Sequence changes in a minibinder against a RusA family endodeoxyribonuclease

The target was the RusA family crossover junction endodeoxyribonuclease from Pleionea sp. CnH1-48.

Target sequence: MTTEWVTVYIKPFSTNQIHLGRKVLSPNYRHFRKEFSKLLPDIEVPKGPLVLSVVVGVSNRNSDLDNTFKPFLDALAERYGFNDRQIFRIIATKKIVKKGKESFNFNLSEYQGET

Starting binder sequence: MSSKKEKGRAIVIFREGDRVIMYMIFEEFDPKDLDKTAEKIVKKAKKLLKEEGVKATLLRVKLYDANGNPAEYEKAEKVEDKLVKKIKKKLKKQ

In silico complex, binder last:
């Protein structure tokens, strides 16, 4: 089972900016989580092991996709009620877009491989 | 309580051009033998890439215990860095 592709226009958040200190969530991160949750539609997520396919639209060629995964995954897991341990594979592609057009274009599917 | 076997997990991250492919693999491992554990896990991930027809370069290996915490041992981060370097050499056989 594979969900439809979902496009959300929001600037990707960097893992480096989640906290102001060791335990304090930054105001910008809390804002990102709120905005992202509002933009996410209701979808039926497969139960069991998952594959996340995502195209991340960034306006800076130097942006590193590794830095965007945790904020994005945490937001999806919270919104759709799955555990991040269910994600067995992530296929992520970087796409350069104009400033103001940053985005996530993603779907979730059943993982078919060994668990 | 942990009984007999402890399943940790590994996150193995590959890069193919602008793509990042990440596998989460659950395996038994011995903290005293992390090199062997990591090599076994990377071989498993590389096999999956080959079956998918994907040619990708190893980017990162992260090891976690059964509770999802980083594997508890002295200098775990340095061991992970050494493993990535060793595994990259083996994978560069192209």
């Amino acid at each position: 089972m594979t969900t439809e592709w979902v496009t959300v226009y929001i600037k990707p958040f960097s893992t480096n900016q989640i906290h102001l200190g060791r335990k304090v969530l930054s105001p910008n991160y809390r804002h990102f989580r709120k905005e992202f949750s509002k933009l996410l539609p209701d979808i039926e997520v497969p139960k069991g092991p998952l594959v996340l396919s995502v195209v991340v639209g960034v306006s800076n060629r130097n942006s590193d996709l590794d830095n965007t995964f945790k904020p994005f995954l945490d937001a999806l897991a919270e919104r759709y009620g799955f555990n991040d341990r269910q994600i067995f594979r992530i296929i992520a592609t970087k796409k350069i877009v104009k400033k103001g057009k940053e985005s996530f274009n993603f779907n979730l599917s059943e993982y078919q491989g060994e668990t | 309580m942990s009984s007999k076997k402890e399943k940790g997990r590994a996150i193995v991250i590959f890069r193919e051009g602008d793509r990042v492919i990440m596998y989460m693999i659950f395996e038994e491992f011995d903290p005293k033998d992390l090199d062997k554990t990591a090599e076994k896990i990377v071989k498993k991930a590389k096999k999956l890439l080959k079956e998918e027809g994907v040619k990708a370069t190893l980017l990162r290996v992260k090891l976690y215990d059964a509770n999802g915490n980083p594997a508890e041992y002295e200098k775990a981060e340095k061991v992970e860095d050494k493993l990535v370097k060793k595994i990259k050499k083996k994978l560069k056989k192209q």

All structures and changes in binding described here were predicted by computation, and none was measured.

The first variant carried M22I/F26D, both in the binder's second strand. M22 had packed against target I90 and shared a backbone hydrogen bond with it, and F26 had rested on target F88. Following these changes, the modelled complex was more stable, and the variant became the parent sequence. I22 kept the hold on I90 and also reached target F69, while D26 formed a salt bridge with target R85. The binder shifted, bringing its R9 against R85 too. Fuller hydrophobic packing and the new charge pair may both have helped.

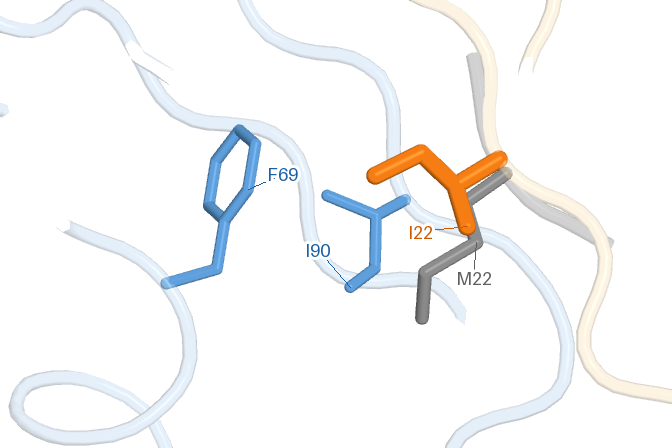
M22I beside target F69 and I90, with the old side chain in gray, the new one in orange and target residues in blue. Throughout, dashed lines are the polar contacts of just the one model drawn; the text follows the consensus of the predictions, so the two can differ.

In D18N/R19N/D65M, binder R19 had packed on target I91, while the loop residues D18 and D65 had only grazed target A92 to K94 and R85, respectively. When introduced into this binder, the changes impaired predicted binding and were dropped. N19 made a hydrogen bond to target T93 but left I91, N18 stayed peripheral and M65 made no lasting contact. The short asparagine probably could not replace the long aliphatic stem of arginine.

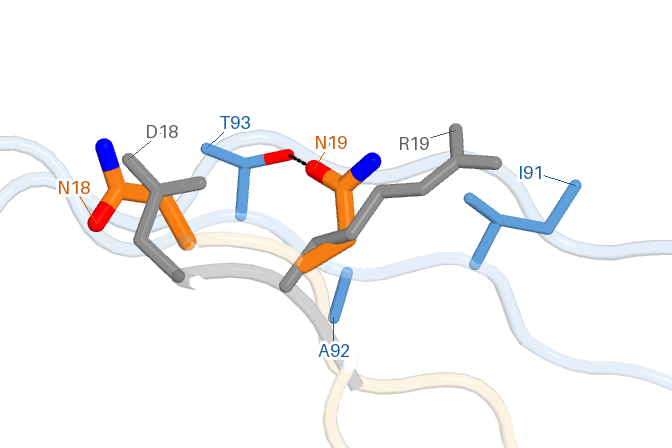
R19N and D18N near target I91, A92 and T93.

The variant Y23F/M24F/L48I/K62E altered binder Y23, which had lain on target R89, and M24, which had packed on target I87, F88 and I90. L48 had brushed target Y111 and E114, and K62 had no stable contact. With these changes, the binder was expected to bind about as tightly, so the parent sequence stood. Both phenylalanines reproduced the old contacts, consistent with conservative replacements. I48 lightly touched R89, binder E52 stopped packing on it, and E62 remained free.

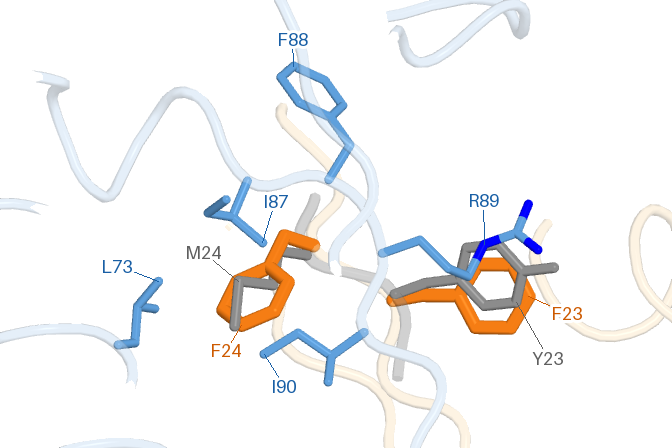
M24F and Y23F with target L73, I87, F88, R89 and I90.

Before G8E/R19M/R60N, binder G8 had been away from the interface, R19 had packed on target I91, and R60, in the third strand, had formed a salt bridge with target D66. The set amounted to a downgrade in predicted binding and was not kept. M19 only skimmed I91 to T93, N60 hardly reached D66, and E8 found no partner. Losing the charge pair, the packing on I91 or both was the likely cost.

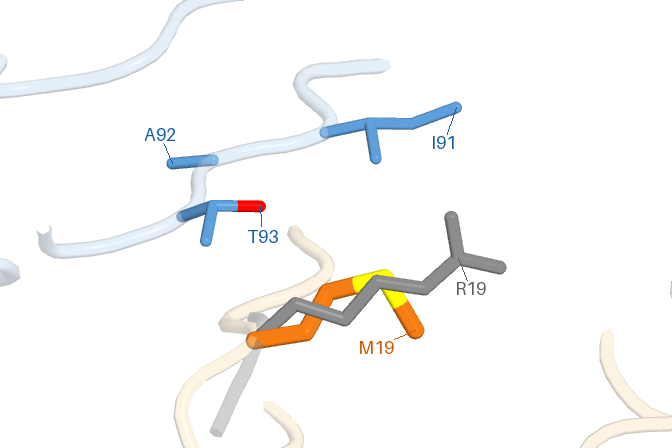
R19M alongside target I91, A92 and T93.

I11E/V20L/L59K changed one residue in each of the binder's first three strands. V20 had shared a backbone hydrogen bond with target A92, whereas I11 and L59 had no steady partners. The modelled binder might well bind more avidly with these changes, and it became the parent sequence. L20 kept the backbone bond and extended to target F69. K59 formed salt bridges with target D64 and D66, and E11 lay loosely near D66 and K70. Nearby, binder K62 and Y64 picked up target N67 and K70, although M24 lost I90. A longer hydrophobic side chain and a positive charge facing an acidic patch both offered plausible explanations.

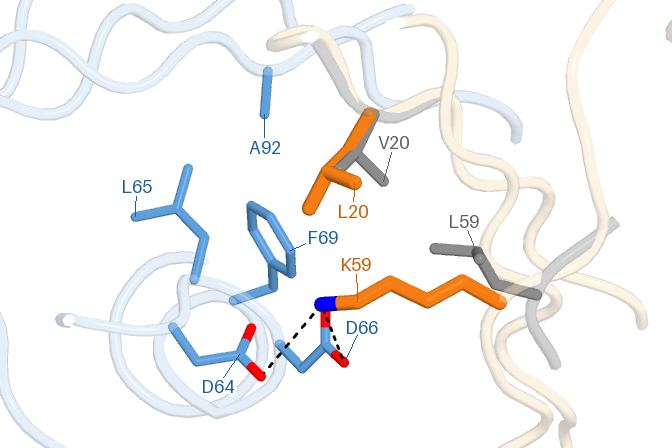
V20L and L59K with target D64, L65, D66, F69 and A92.

In E11Y/R19L/I21L/K47R, binder E11 had been at the edge of target D66 and K70, R19 and I21 had packed on target I91 and R89, respectively, and K47 had grazed target E114. Following the changes, the complex was computed to be about equally stable, and the parent sequence was retained. Y11 packed on target F69, K70 and L73, L19 and L21 both lay on I91, and R47 stayed marginal. Leucine apparently could stand in for the stem of R19, but the contacts did not explain why the extra packing brought no gain.

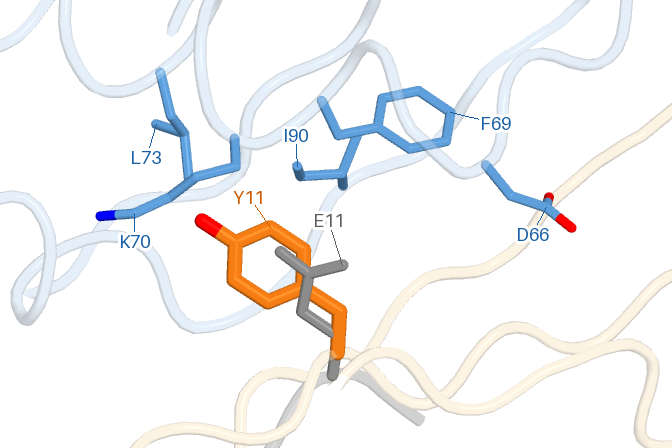
E11Y with target D66, F69, K70, L73 and I90.

I25Y/K62E replaced binder I25, which had no persistent contact, and K62, which had hydrogen bonded to target N67 and the backbone of D66. Introducing the pair had little effect on predicted binding, and it was set aside. Y25 packed on target F88, as did binder Y23 and L48, while M24 lost that contact and E62 made none. Gains and losses may have cancelled.

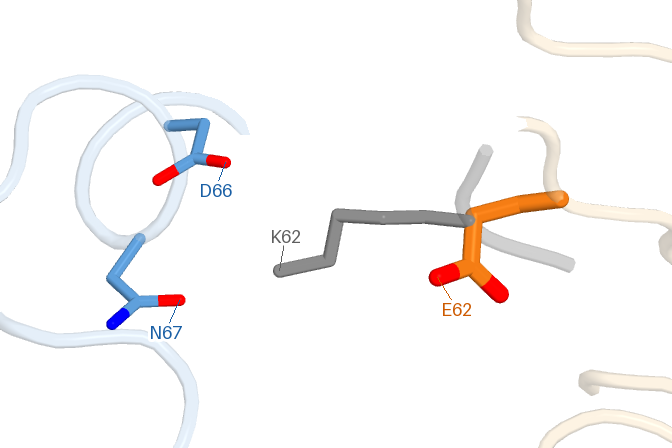
K62E near target D66 and N67.

M24V/K59E affected binder M24, then packed on target I87 and F88, and K59, the partner of target D64 and D66. With this pair, the binder was expected to bind far less tightly, and the parent sequence was unchanged. V24 preserved the methionine's contacts, but E59 lost both aspartates, and binder R9 lost its bond to the I87 backbone. Placing a negative charge beside the acidic patch was the likelier cause, although the smaller valine may have contributed.

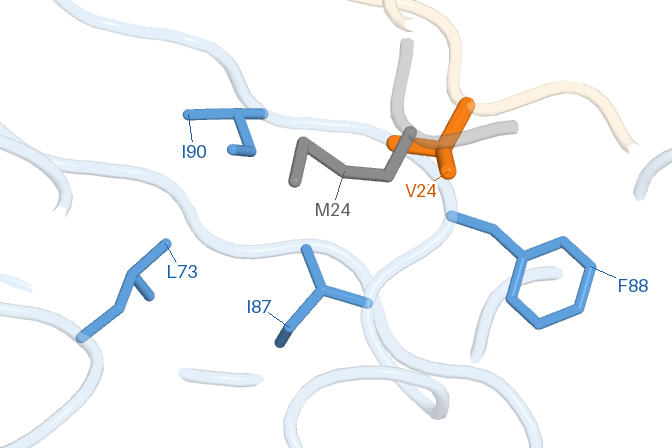
M24V with target L73, I87, F88 and I90.

In Y23F/M24F/I25Y/D81S, binder Y23 had rested on target R89 and M24 on target I87 and F88, while I25 and D81 had no regular contact. Together the changes were a predicted upgrade to binding, and the variant became the parent sequence. F23 stayed on R89, F24 added target I90, Y25 lightly touched F88 and the target's C-terminal region, and S81 remained free. The pose shifted, with binder D18 forming a backbone hydrogen bond to target K94 and D26 packing on F88. Longer strand pairing and fuller packing probably helped. The three aromatic changes had appeared earlier in neutral variants, so the benefit may have depended on their combination or the surrounding sequence.

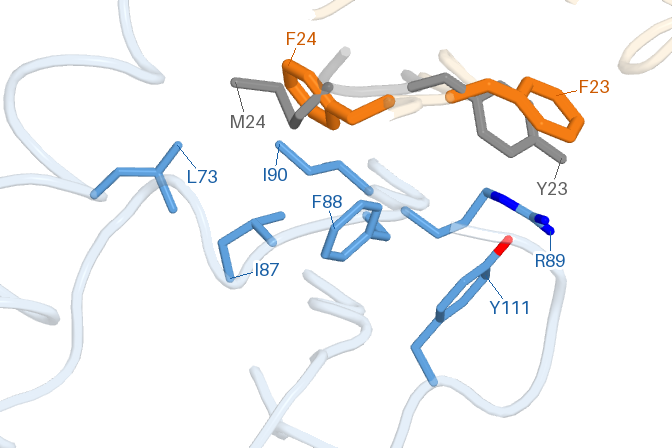
M24F and Y23F with target L73, I87, F88, R89, I90 and Y111.

D35E/Y73E involved the binder's first helix and fourth strand, at positions with no steady contact with the target. In the prediction, the binder might well bind much as before, and the changes were not adopted. Neither glutamate engaged the target, which presumably accounted for the tolerance.

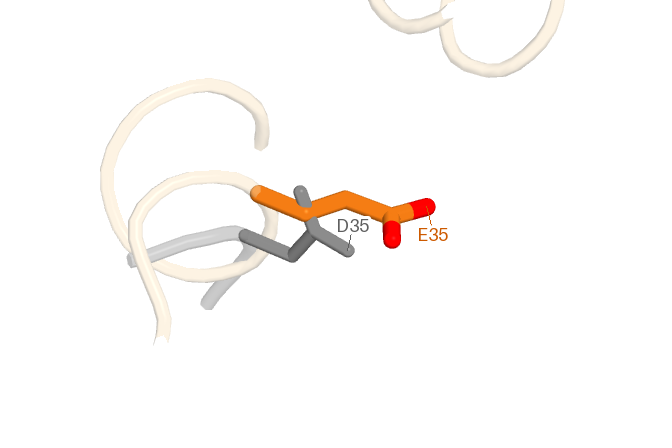
D35E, with no target residue close enough to be drawn.

Before L20R/R60K/D65Y, binder L20 had packed on target F69 and bonded to the backbone of A92, while R60 and D65 only brushed target D66 and R85, respectively. Following these changes, the modelled complex was far less stable, and they were discarded. R20 kept the backbone bond and formed a salt bridge with D66 but left F69. K60 and Y65 made no lasting contact, and binder D26 lost its bond to target T115. A charged group was probably a poor exchange for leucine beside an aromatic ring, even with an acidic partner available.

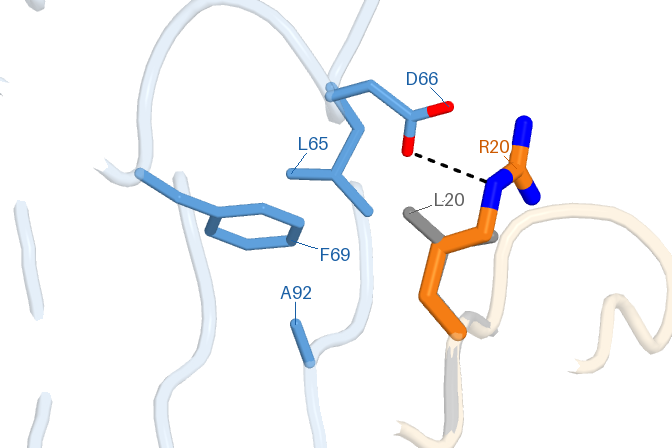
L20R with target L65, D66, F69 and A92.

F24M/D26Y/D65S/A66F altered binder F24, which had covered target I87, F88 and I90, and D26, which had paired with target R85, packed on F88 and bonded to the T115 backbone. Binder D65 and A66 had grazed R85. When introduced, the changes impaired predicted binding, so the parent sequence stood. M24 no longer reached I90, and S65 had no partner. Y26 and F66 packed on R85, and Y26 bonded to the backbone of target D84 and I87, but the salt bridge was gone and binder R9 lost its bonds to R85 and I87. The new rings may have displaced a more favorable polar arrangement.

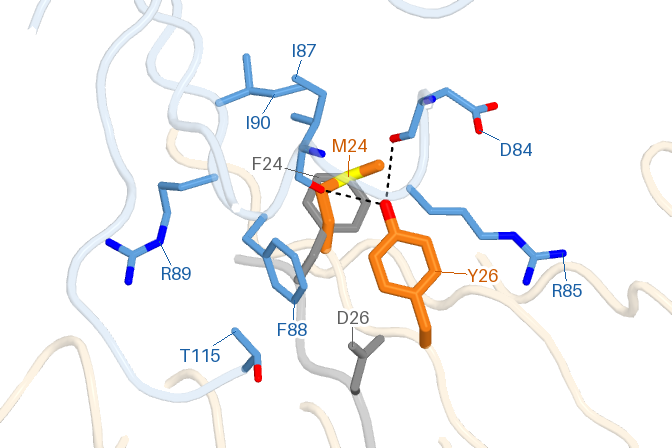
F24M and D26Y with target D84, R85, I87, F88, R89, I90 and T115.

D18L/D26P/D65N changed both ends of the binder's pairing strand, where D18 had held target K94 and D26 had engaged target R85, F88 and T115, along with D65 at the margin of R85. With these changes, the binder was expected to bind much less tightly, and the variant was dropped. It could not be placed reliably on the target. Proline lacks both an amide hydrogen and a negative charge, making D26P a plausible, though not isolated, cause.

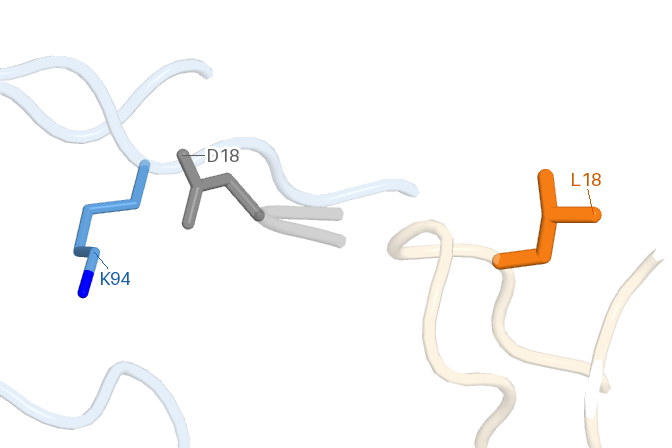
D18L near target K94, with the variant laid onto the parent sequence's pose.

In L48I/E74D, binder L48 had only skimmed target R89, and E74 had been clear of the interface. The pair was roughly neutral for predicted binding and was not carried forward. I48 and D74 behaved like their predecessors, as might be expected of conservative changes at the periphery. Elsewhere, binder E52 gained a salt bridge with R89 and D18 stopped packing on target K94.

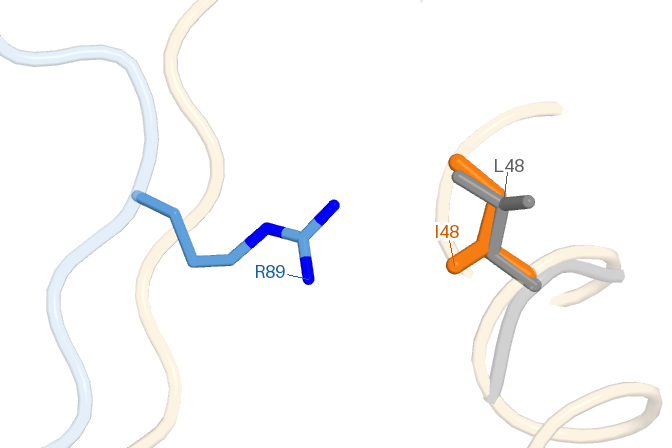
L48I beside target R89.

I21V/F24S/Y73E replaced binder I21, in slight contact with target R89 and I90, F24, packed on target I87, F88 and I90, and the noncontacting Y73. The modelled binder might well bind far less avidly, and the parent sequence was retained. S24 kept its backbone bond and packing with F88 but lost both isoleucines, and binder D26 and K44 lost contacts with the target's C-terminal end. Because V21 remained marginal and Y73E had been tolerated earlier, the small polar serine was the likeliest cause.

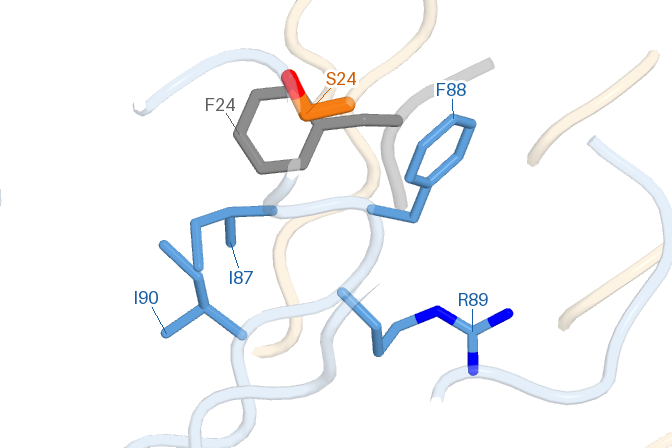
F24S with target I87, F88, R89 and I90.

Before R9M/I21E, binder R9 had packed on target R85, despite their like charges, and hydrogen bonded to the backbone of R85 and I87. Binder I21 had brushed target R89 and I90. Following the changes, the complex was predicted to be less stable, and they were not kept. M9 made no steady contact, while E21 formed a salt bridge with R89 and packed on target I91. Binder D26 and K44 again lost contacts. The arginine's hydrogen bonds, which a methionine side chain cannot donate, probably mattered more than the new charge pair.

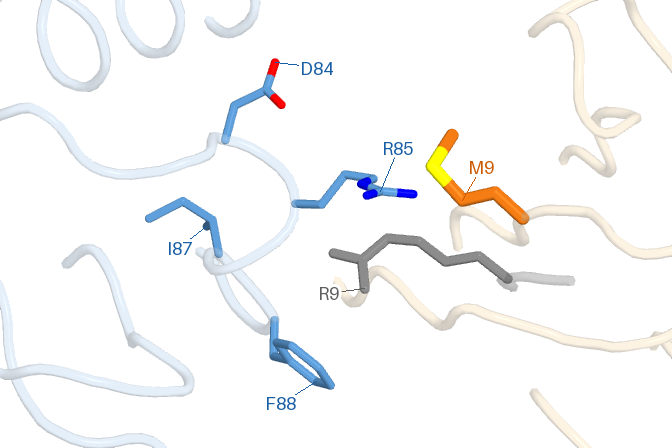
R9M near target D84, R85, I87 and F88.

In I22P/F23L/K44I/R60A, binder I22 had packed on target F69 and I90 and bonded to the I90 backbone. F23 had lain on target R89, K44 had formed a salt bridge with target E114, and R60 had grazed target D66. Introducing the set severely impaired predicted binding, and it was discarded. No dependable pose emerged. A proline in mid-strand probably disrupted backbone pairing, although the other changes could have added to the loss.

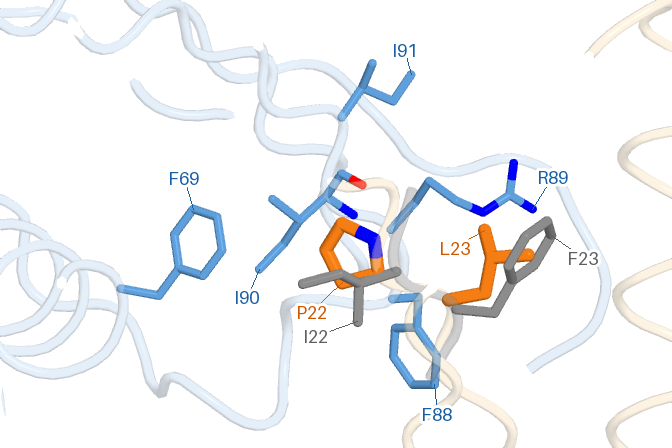
I22P and F23L with target F69, F88, R89, I90 and I91, the variant being laid onto the parent sequence's pose.

I22A/D26R/K62N changed binder I22, seated on target F69 and I90, D26, in contact with target R85, F88 and T115, and K62, which by then had no steady partner. With these changes, the binder was expected to bind far less tightly, and the parent sequence stood. A22 kept the backbone bond but lost its packing, and N62 stayed free. R26 lay against R85 and bonded to its backbone, while binder R9 lost its hold there. A hydrophobic gap and a charge reversal beside R85 were both likely contributors.

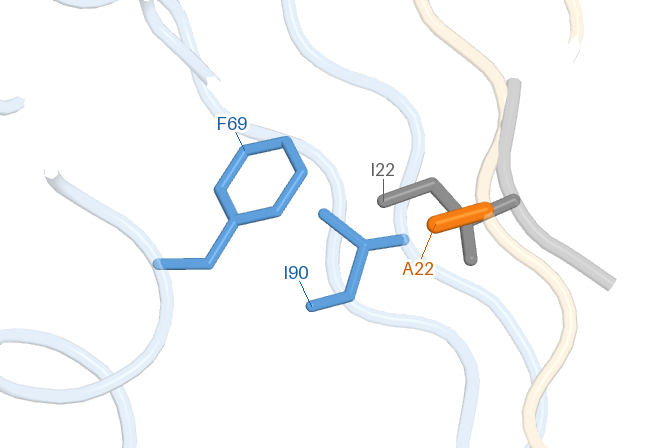
I22A beside target F69 and I90.

The best design overall thus combined M22I/F26D, I11E/V20L/L59K and Y23F/M24F/I25Y/D81S. It was predicted to bind far better than the starting binder, with a confidently modelled interface.

Final binder sequence: MSSKKEKGRAEVIFREGDRLIIFFYDEEFDPKDLDKTAEKIVKKAKKLLKEEGVKATLKRVKLYDANGNPAEYEKAEKVESKLVKKIKKKLKKQ

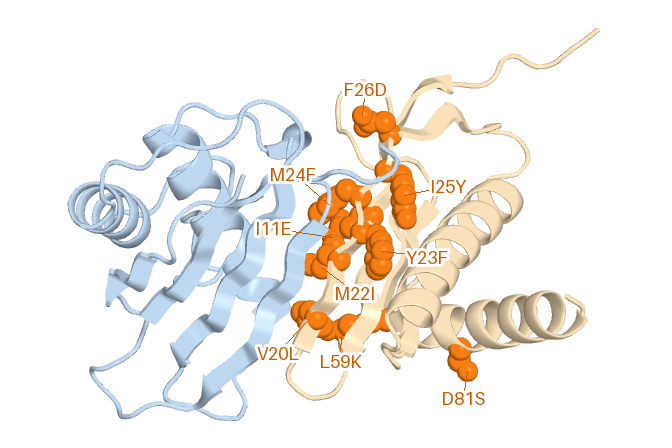
The final complex, with the target in pale blue, the binder in pale orange and side chains that differ from the start as orange spheres.

For this target, the predictions favored an unbroken binder strand whose backbone paired at positions 18, 20, 22 and 24 with target K94, A92, I90 and F88. Along it they favored sizeable hydrophobic side chains: leucine at 20 against target F69, isoleucine at 22 against F69 and I90, and phenylalanine at 24 over I87, F88 and I90. On the strand's other face, an aromatic residue at 23 covered target R89, and arginine or leucine at 19 appeared acceptable near I91.

Around this core, the favored polar residues were lysine at 59 for target D64 and D66, aspartate at 26 for target R85, and arginine at 9 for the backbone of R85 and I87. Binder R15 and K44 also paired with target D64 and E114 in the final model. Although the changes were never tested singly, the predictions argued against proline in the pairing strand, small side chains at 22 or 24, arginine at 20, charge reversal at 26 or 59, and loss of R9. A new salt bridge did not appear to repay lost core packing or backbone hydrogen bonds.